The binder covers a surface of helices, loops and a strand on a bacterial nucleotidyl transferase of the AbiEii/AbiGii toxin family. It is a nanobody, numbered sequentially along its chain, as is the target. All structures and binding effects here are computed, and only experiments could confirm them.

Target: MRHPDWEKVVSAAARLQRHFPDAVLVGGTAASLHSGHRFSRDADHVLTDLRERFDEVLADLESVAGWKTARIRPPVLILGSLDGIETGIRQLVRCQPLETVEMSCRGERVVVPSLAETLRIKAVLILKRNALRDHVDFAALASSLGHDGTVEAMSSFDSLYPQENGQSATQQLLAQLANPLPGDLGQEGTRIFRGLAEDLQEWSAVRDRCKSVAVALFDGLSGPETFTESPSGRKAAQETKRSTGDD

Starting nanobody: QVQLVESGGGLVQAGGSLRLSCAASGLTFSDNHLGWFRQAPGKEREFVAAINILDVTLYADSVKGRFTISRDNSKNTQYLQMNSLKPEDTAVYYCAASRIGFSESPKQWPYWGQGTQVTVSS

Predicted complex (target, then binder):
């Protein structure tokens, strides 16, 4: 693997987190830190309480040497750069905090979502924007977790990301992964990404991985019974025939 | 044919140090995520440390600050430096590699060594 600007990206992220210890590094850089599958240049972060503290956070940030504000959208977004690295601070848009881990890279320590949480974030981004980079990241993260780990990670997806009209985020994701067609997919496919891992160099490899994950999720999450209670008024889901292999 | 071979295990007093090595043949460590796992008697194999192909490291909370994973790609070898050893660190230690997975789950690692015993006496 080449050594691109990773040191600068990680250093900027770590420095931001020293000023804002509750900030979590997200996005393509977080996915890349977990799976090493591509290079990402941004150090985007989330805070749980930016909405309540917007003016304070902005003022603190503008006092940091090397920070330059580019754009704000009160109370939920600050965009800028730190030490020349594009950096966003955003309001976390779900109710539950992120599951996090601390990682070390080139002597710097950064807090990112866990592998499972990063997968869930990319899954919801597939639903929201249908972008090629999110499919690539999702496929890489799912490979790191394996099918069993992916099923486990996604078991809370509906409760974490409630959809309008009570629709299941998992059901929407299954449909999209079963026939993935990113809106920005072009003739070069995944070759547009720098430093992309060899097993992801062709869109067909990413597509086939997404389809395989869809099957695993359907089998593992749609199973008719995890626990069956027979109180009046409730019915167990109909059992489907399924080989074991989970847990 | 892939082979991972651990060495450097042994008996050590609490507070002591050991350095484990894992050499590979049939597989190039510079193209792989690398890891160390351990298994105490009667327990499941548990994650210790990992280093990915970008040199990002991850440690189990129980060893953070005491253990350091590293690699020397010119020798196709990875290392686990274990300092401030405790009796709780007593286990068989396993080297692992994966071209695809970088996970705390042992199920995601296709290549394993045979293990080396580490025993920490009080």
């Amino acid at each position: 693997m080449r050594h691109p600007d990773w040191e600068k990206v990680v250093s900027a992220a770590a420095r931001l987190q020293r000023h804002f210890p509750d900030a979590v590094l997200v996005g393509g850089t977080a996915a890349s830190l977990h799976s090493g599958h591509r290079f990402s240049r941004d150090a985007d972060h989330v805070l749980t309480d930016l909405r309540e503290r917007f003016d304070e956070v902005l003022a603190d940030l503008e006092s940091v040497a090397g920070w330059k504000t580019a754009r704000i959208r009160p109370p939920v977004l600050i965009l800028g750069s730190l030490d020349g690295i594009e950096t966003g601070i955003r309001q976390l848009v779900r109710c539950q905090p992120l599951e996090t881990v601390e990682m070390s890279c080139r002597g710097e320590r950064v807090v990112v979502p866990s592998l499972a949480e990063t997968l869930r974030i990319k899954a919801v981004l597939i639903l929201k924007r249908n972008a090629l980079r999110d499919h690539v990241d999702f496929a890489a993260l799912a490979s790191s977790l394996g099918h069993d780990g992916t099923v486990e990670a996604m078991s809370s997806f509906d409760s974490l990301y409630p959809q309008e009209n009570g629709q299941s985020a998992t059901q929407q994701l299954l449909a999209q992964l079963a026939n993935p067609l990113p809106g920005d997919l072009g003739q070069e496919g995944t070759r547009i990404f720098r430093g992309l891992a060899e097993d992801l160099q062709e869109w067909s490899a990413v597509r086939d991985r997404c389809k395989s994950v869809a099957v695993a999720l359907f089998d593992g999450l749609s199973g008719p019974e995890t626990f069956t209670e027979s109180p009046s008024g409730r019915k167990a889901a109909q059992e489907t025939k399924r080989s074991t292999g989970d847990d | 044919q892939v082979q991972l071979v651990e060495s450097g295990g042994g008996l050590v007093q609490a507070g002591g140090s050991l350095r484990l090595s894992c050499a590979a043949s049939g597989l190039t460590f510079s193209d792989n995520h690398l890891g160390w796992f351990r298994q105490a008697p009667g327990k499941e194999r548990e994650f210790v440390a990992a280093i990915n192909i970008l040199d990002v490291t991850l440690y189990a909370d129980s060893v953070k600050g005491r253990f350091t994973i590293s690699r020397d790609n010119s020798k196709n070898t990875q290392y686990l430096q274990m300092n401030s050893l405790k009796p709780e660190d007593t286990a068989v230690y396993y080297c692992a590699a994966s071209r695809i997975g970088f996970s705390e789950s042992p199920k995601q690692w296709p290549y394993w060594g045979q293990g080396t015993q580490v025993t920490v006496s009080s």

At the start, CDR2 lies against target W6, L33, G36 and the M103–C105 strand, while CDR3 reaches target H34 and the S143–G146 stretch.

## Round 1

L54Y in CDR2, with G101T and Q108T in CDR3, is disfavored by the calculation. In the starting design, L54 rests against target M1, W6 and G36, G101 grazes target S143 and S144, and Q108 hydrogen bonds to the target backbone at L145 and G146. The variant has no reliable pose. Threonine may be too short to replace the glutamine, but any of the three swaps could be responsible.

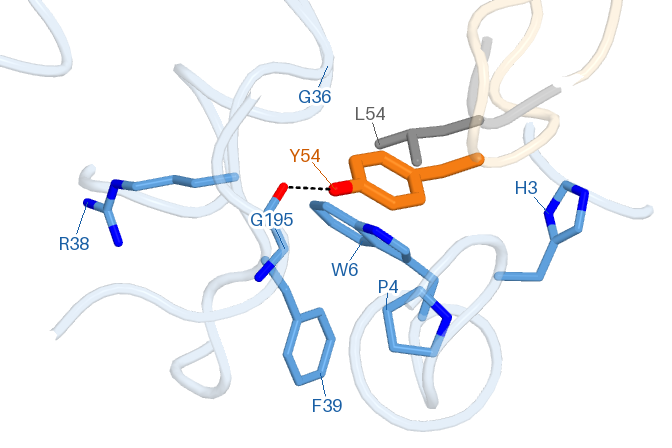
L54Y near target W6, G36 and F39, with the old side chain gray, the new one orange and target residues blue. The close-ups each come from a single predicted structure, whose polar contacts are dashed; some don't hold up in repeat predictions, and the text doesn't count them.

## Round 2

V56Q in CDR2 and R99H in CDR3 are together predicted to weaken binding. V56 sits against target L33, M103 and C105, whereas R99 only brushes target E198. The variant cannot be placed with confidence, though a polar amide seems a poor match for valine's nonpolar surroundings. The starting design remains the running best.

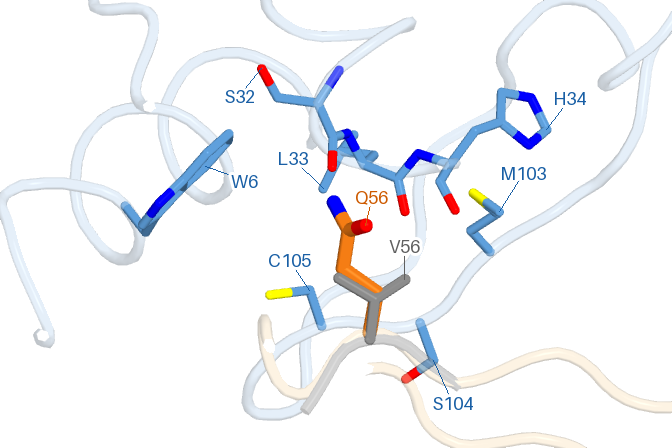
V56Q, laid onto the earlier pose, near target L33, M103 and C105.

## Round 3

With T57S in CDR2 and R99K and S103N in CDR3, the design comes out ahead in the prediction. S57 keeps threonine's hydrogen bonds to the backbone of target S104, and K99 has no lasting contact. Binder S103 only skimmed target L115 and S144, but N103 packs against S144 and hydrogen bonds to the backbone of S144 and L145. The longer amide is the likeliest source of the gain, although it is not tested alone. All three swaps carry forward.

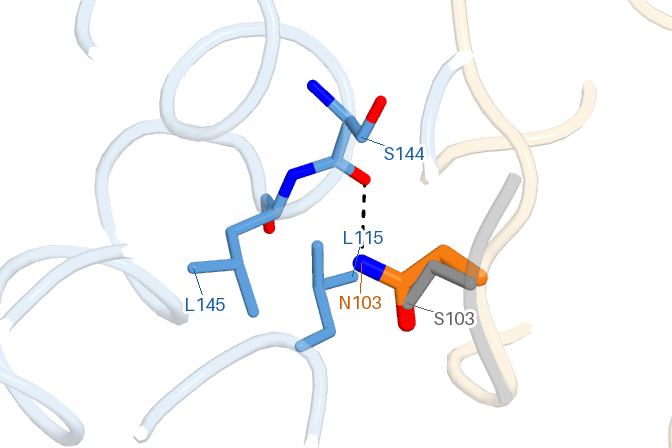
S103N beside target L115, S144 and L145.

## Round 4

L54F in CDR2 and F102I in CDR3 are predicted to strengthen binding greatly. F54 meets target W6 and G36 as leucine did, presumably with a broader face against the tryptophan. I102 still lies against target H34 and adds a backbone-to-backbone hydrogen bond with it.

Elsewhere, binder H33 gains a hydrogen bond to the backbone of target S35, and the backbone of binder I100 gains one to target S144. The loops may be seating more closely. Both swaps enter the running best.

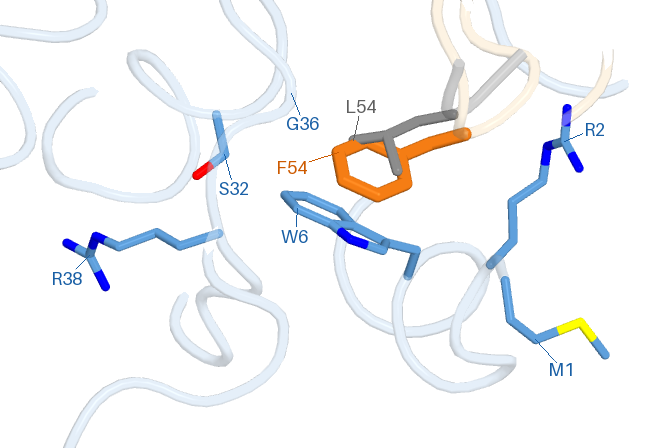
L54F near target W6, S32 and G36.

## Round 5

The calculation strongly disfavors V56D in CDR2 paired with G101A in CDR3. No dependable pose emerges. Aspartate would put a charge where valine meets target L33, M103 and C105, which is usually costly. G101 has only glancing contact with target H34, S35 and S144, but its flexibility may matter to the loop.

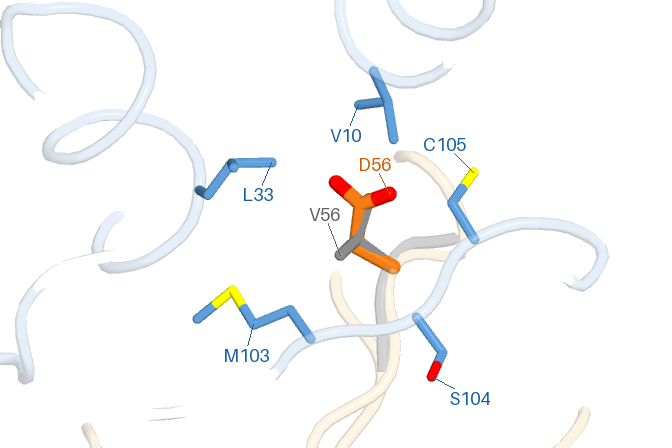
V56D, laid onto the earlier pose, near target L33, M103 and C105.

## Round 6

F54L in CDR2, with E104D in CDR3, comes out far behind in the prediction. L54 touches the same target residues as the ring, W6 and G36, while the shorter D104 loses glutamate's faint contact with target V101. These small differences hardly explain the drop, though leucine may cover the tryptophan less well.

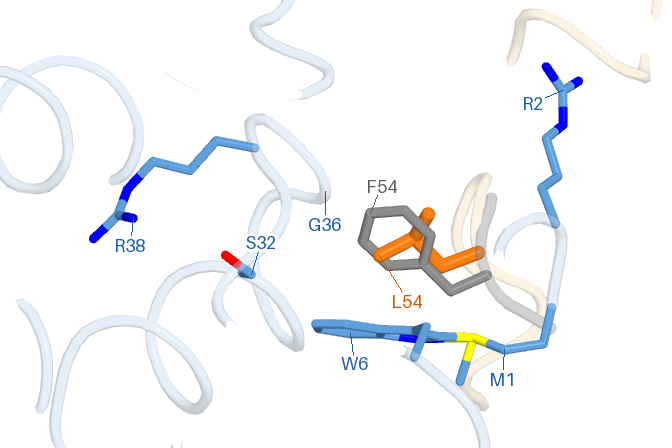
F54L near target W6, G36 and R38.

## Round 7

Two CDR2 swaps, S57F and L58Y, are predicted to weaken binding sharply. In the running best, S57 pairs with the backbone of target S104 and L58 leans on target V101. The variant's pose is uncertain. Two rings might crowd the strand edge, and phenylalanine lacks the hydroxyl that serine and threonine share.

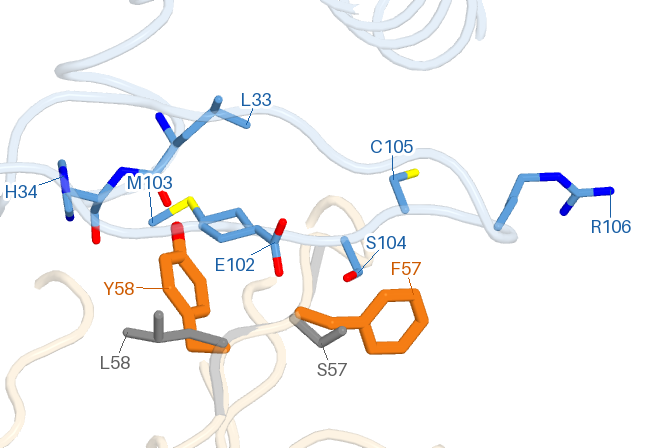
L58Y and S57F, laid onto the earlier pose, along target E102, M103, S104 and C105.

## Round 8

H33Y in CDR1 and I100S in CDR3 are heavily disfavored by the calculation. Y33 keeps histidine's hydrogen bond to the backbone of target S35, adds one to G36, and packs against H34 and S35. S100 retains the main-chain bond to target S144. The contacts do not account for the loss, and they show that a richer interface need not fare better.

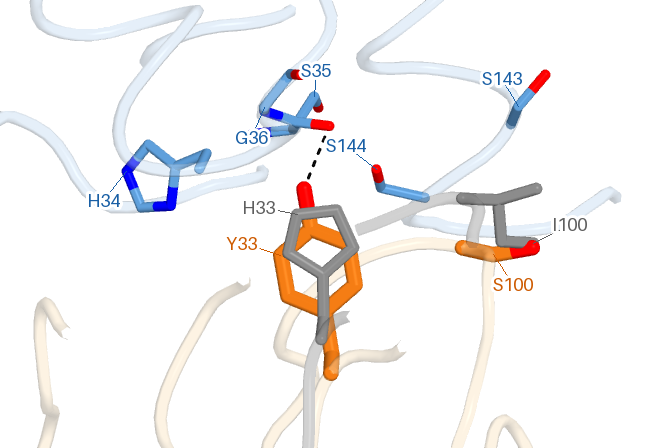
H33Y and I100S with target H34, S35, G36, S143 and S144.

## Round 9

Combining N52G and S57I in CDR2 with G101R in CDR3 leaves the design far behind in the prediction. It has no trustworthy pose. Glycine removes the amide of N52, which hydrogen bonds to the backbone of target L33. Isoleucine takes away the hydroxyl facing target S104, and arginine adds bulk near target S144. Their effects cannot be separated.

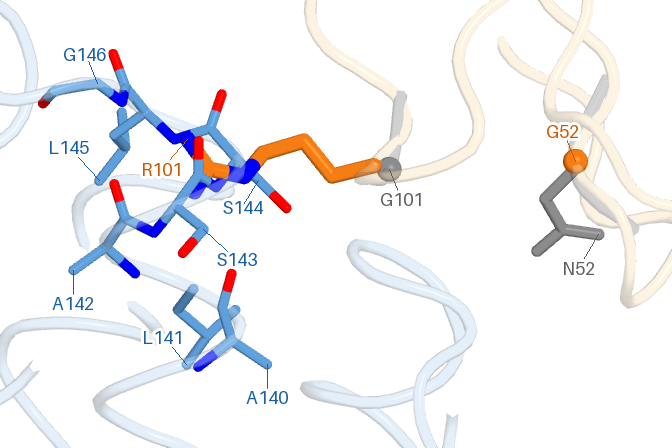
G101R and N52G, laid onto the earlier pose, with target S143, S144 and L145 among the residues drawn.

## Round 10

The CDR3 pair I100K and E104Q is favored by the calculation. K100 keeps the main-chain hydrogen bond to target S144, and Q104 grazes target V101 as glutamate did, so the contacts offer no explanation. Both swaps make the loop more positive, and lysine may suit a partly exposed site better than isoleucine. This variant becomes the running best.

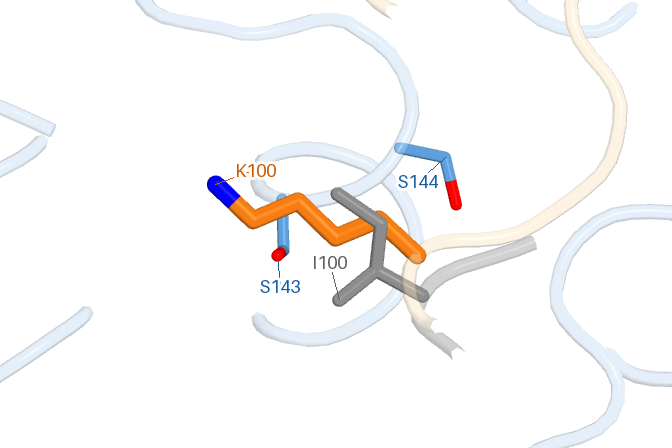
I100K beside target S143 and S144.

## Round 11

N32Y in CDR1, F54L in CDR2 and K100Y in CDR3 are predicted to weaken binding substantially. Position 32 makes no stable contact either way. In the running best, F54 spans target W6, G36 and F39, but L54 reaches only W6. Y100 keeps the bond to target S144 and adds packing against S143, while binder I102 stops packing against target H34. Reduced coverage at position 54 is a plausible cause.

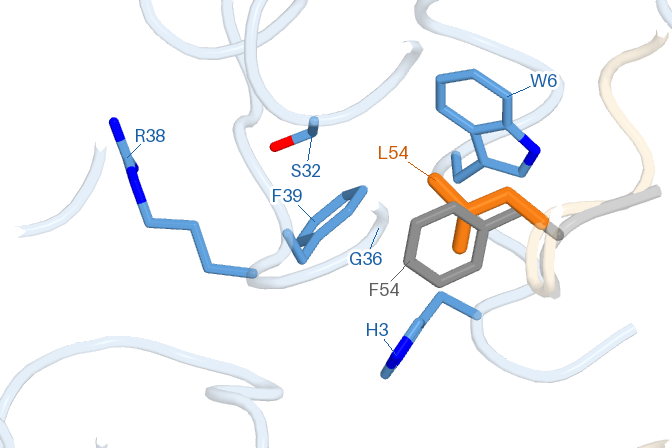
F54L near target W6, G36 and F39.

## Round 12

I53Y and F54N, both in CDR2, come out far behind in the prediction. Y53 keeps isoleucine's contact with target G36 and adds a hydrogen bond to its backbone. N54 touches target W6 and R2 and bonds to the R2 backbone, but gives up G36 and F39. Binder H33 also loses its bond to target S35, and binder I102 its packing against target H34. The new polar contacts apparently do not make up for these losses.

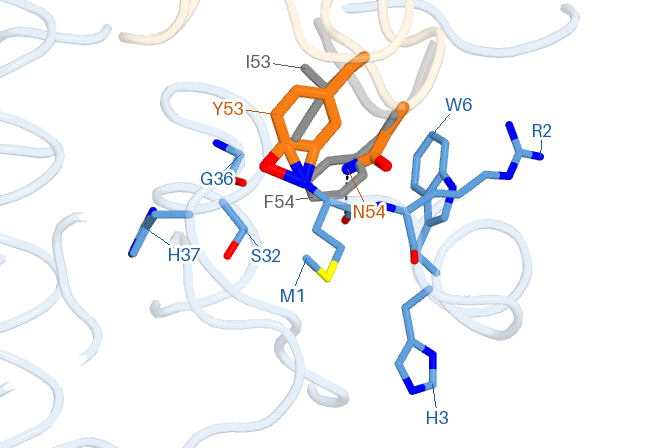
F54N and I53Y near target R2, W6 and G36.

## Round 13

N32Y in CDR1 with K99R in CDR3 leaves predicted binding essentially unchanged. Neither position holds a contact before or after. Binder Q108 gains packing against target G146, and binder I102 loses its packing against target H34, so that loss need not be costly. The running best stands.

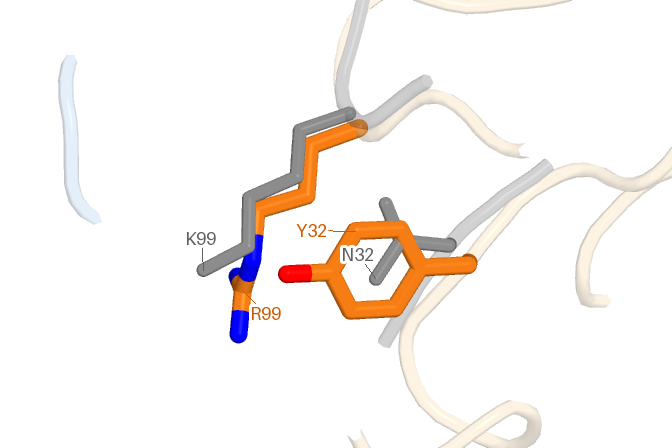
K99R and N32Y, with no target residue close enough to be drawn.

## Round 14

The calculation strongly disfavors F54L in CDR2 with K100I in CDR3. L54 again keeps target W6 but loses G36 and F39. I100 holds the main-chain bond to target S144 and adds contact with S143, while binder I102 again loses its packing against target H34. Every variant that removes F54 falls far behind, which points to the ring, although another swap always accompanies its removal.

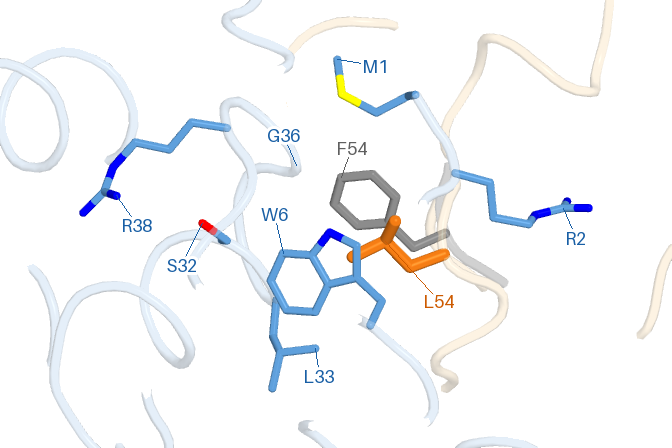
F54L near target W6, G36 and R38.

## What this target wants

The overall best is the round 10 design, predicted to bind far better than the start, with a confidently modelled interface. It carries L54F, T57S, R99K, I100K, F102I, S103N and E104Q.

Final nanobody: QVQLVESGGGLVQAGGSLRLSCAASGLTFSDNHLGWFRQAPGKEREFVAAINIFDVSLYADSVKGRFTISRDNSKNTQYLQMNSLKPEDTAVYYCAASKKGINQSPKQWPYWGQGTQVTVSS

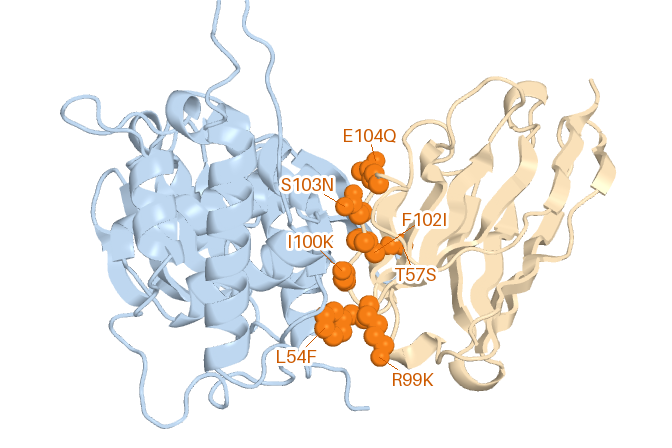
The final complex, with the target pale blue, the binder pale orange and side chains that differ from the start as orange spheres.

The predictions favor a nonpolar CDR2 face: phenylalanine at 54 over target W6, G36 and F39, valine at 56 against target L33, M103 and C105, and I53 and L58 against target G36 and V101. Framework K64 adds a salt bridge to target E102.

They also favor small or polar side chains that reach the target's backbone: H33 to target S35, N52 to L33, serine or threonine at 57 to S104, N103 to S144 and Q108 to L145. Binder K100 and I102 bond through their own main chain to target S144 and H34. Positions 32 and 99 appear tolerant.

The predictions argue against leucine or asparagine in place of F54, polar or charged residues at 56, large nonpolar ones at 57, and replacing G101. Each warning comes from combined swaps, so the role of any single position remains an inference.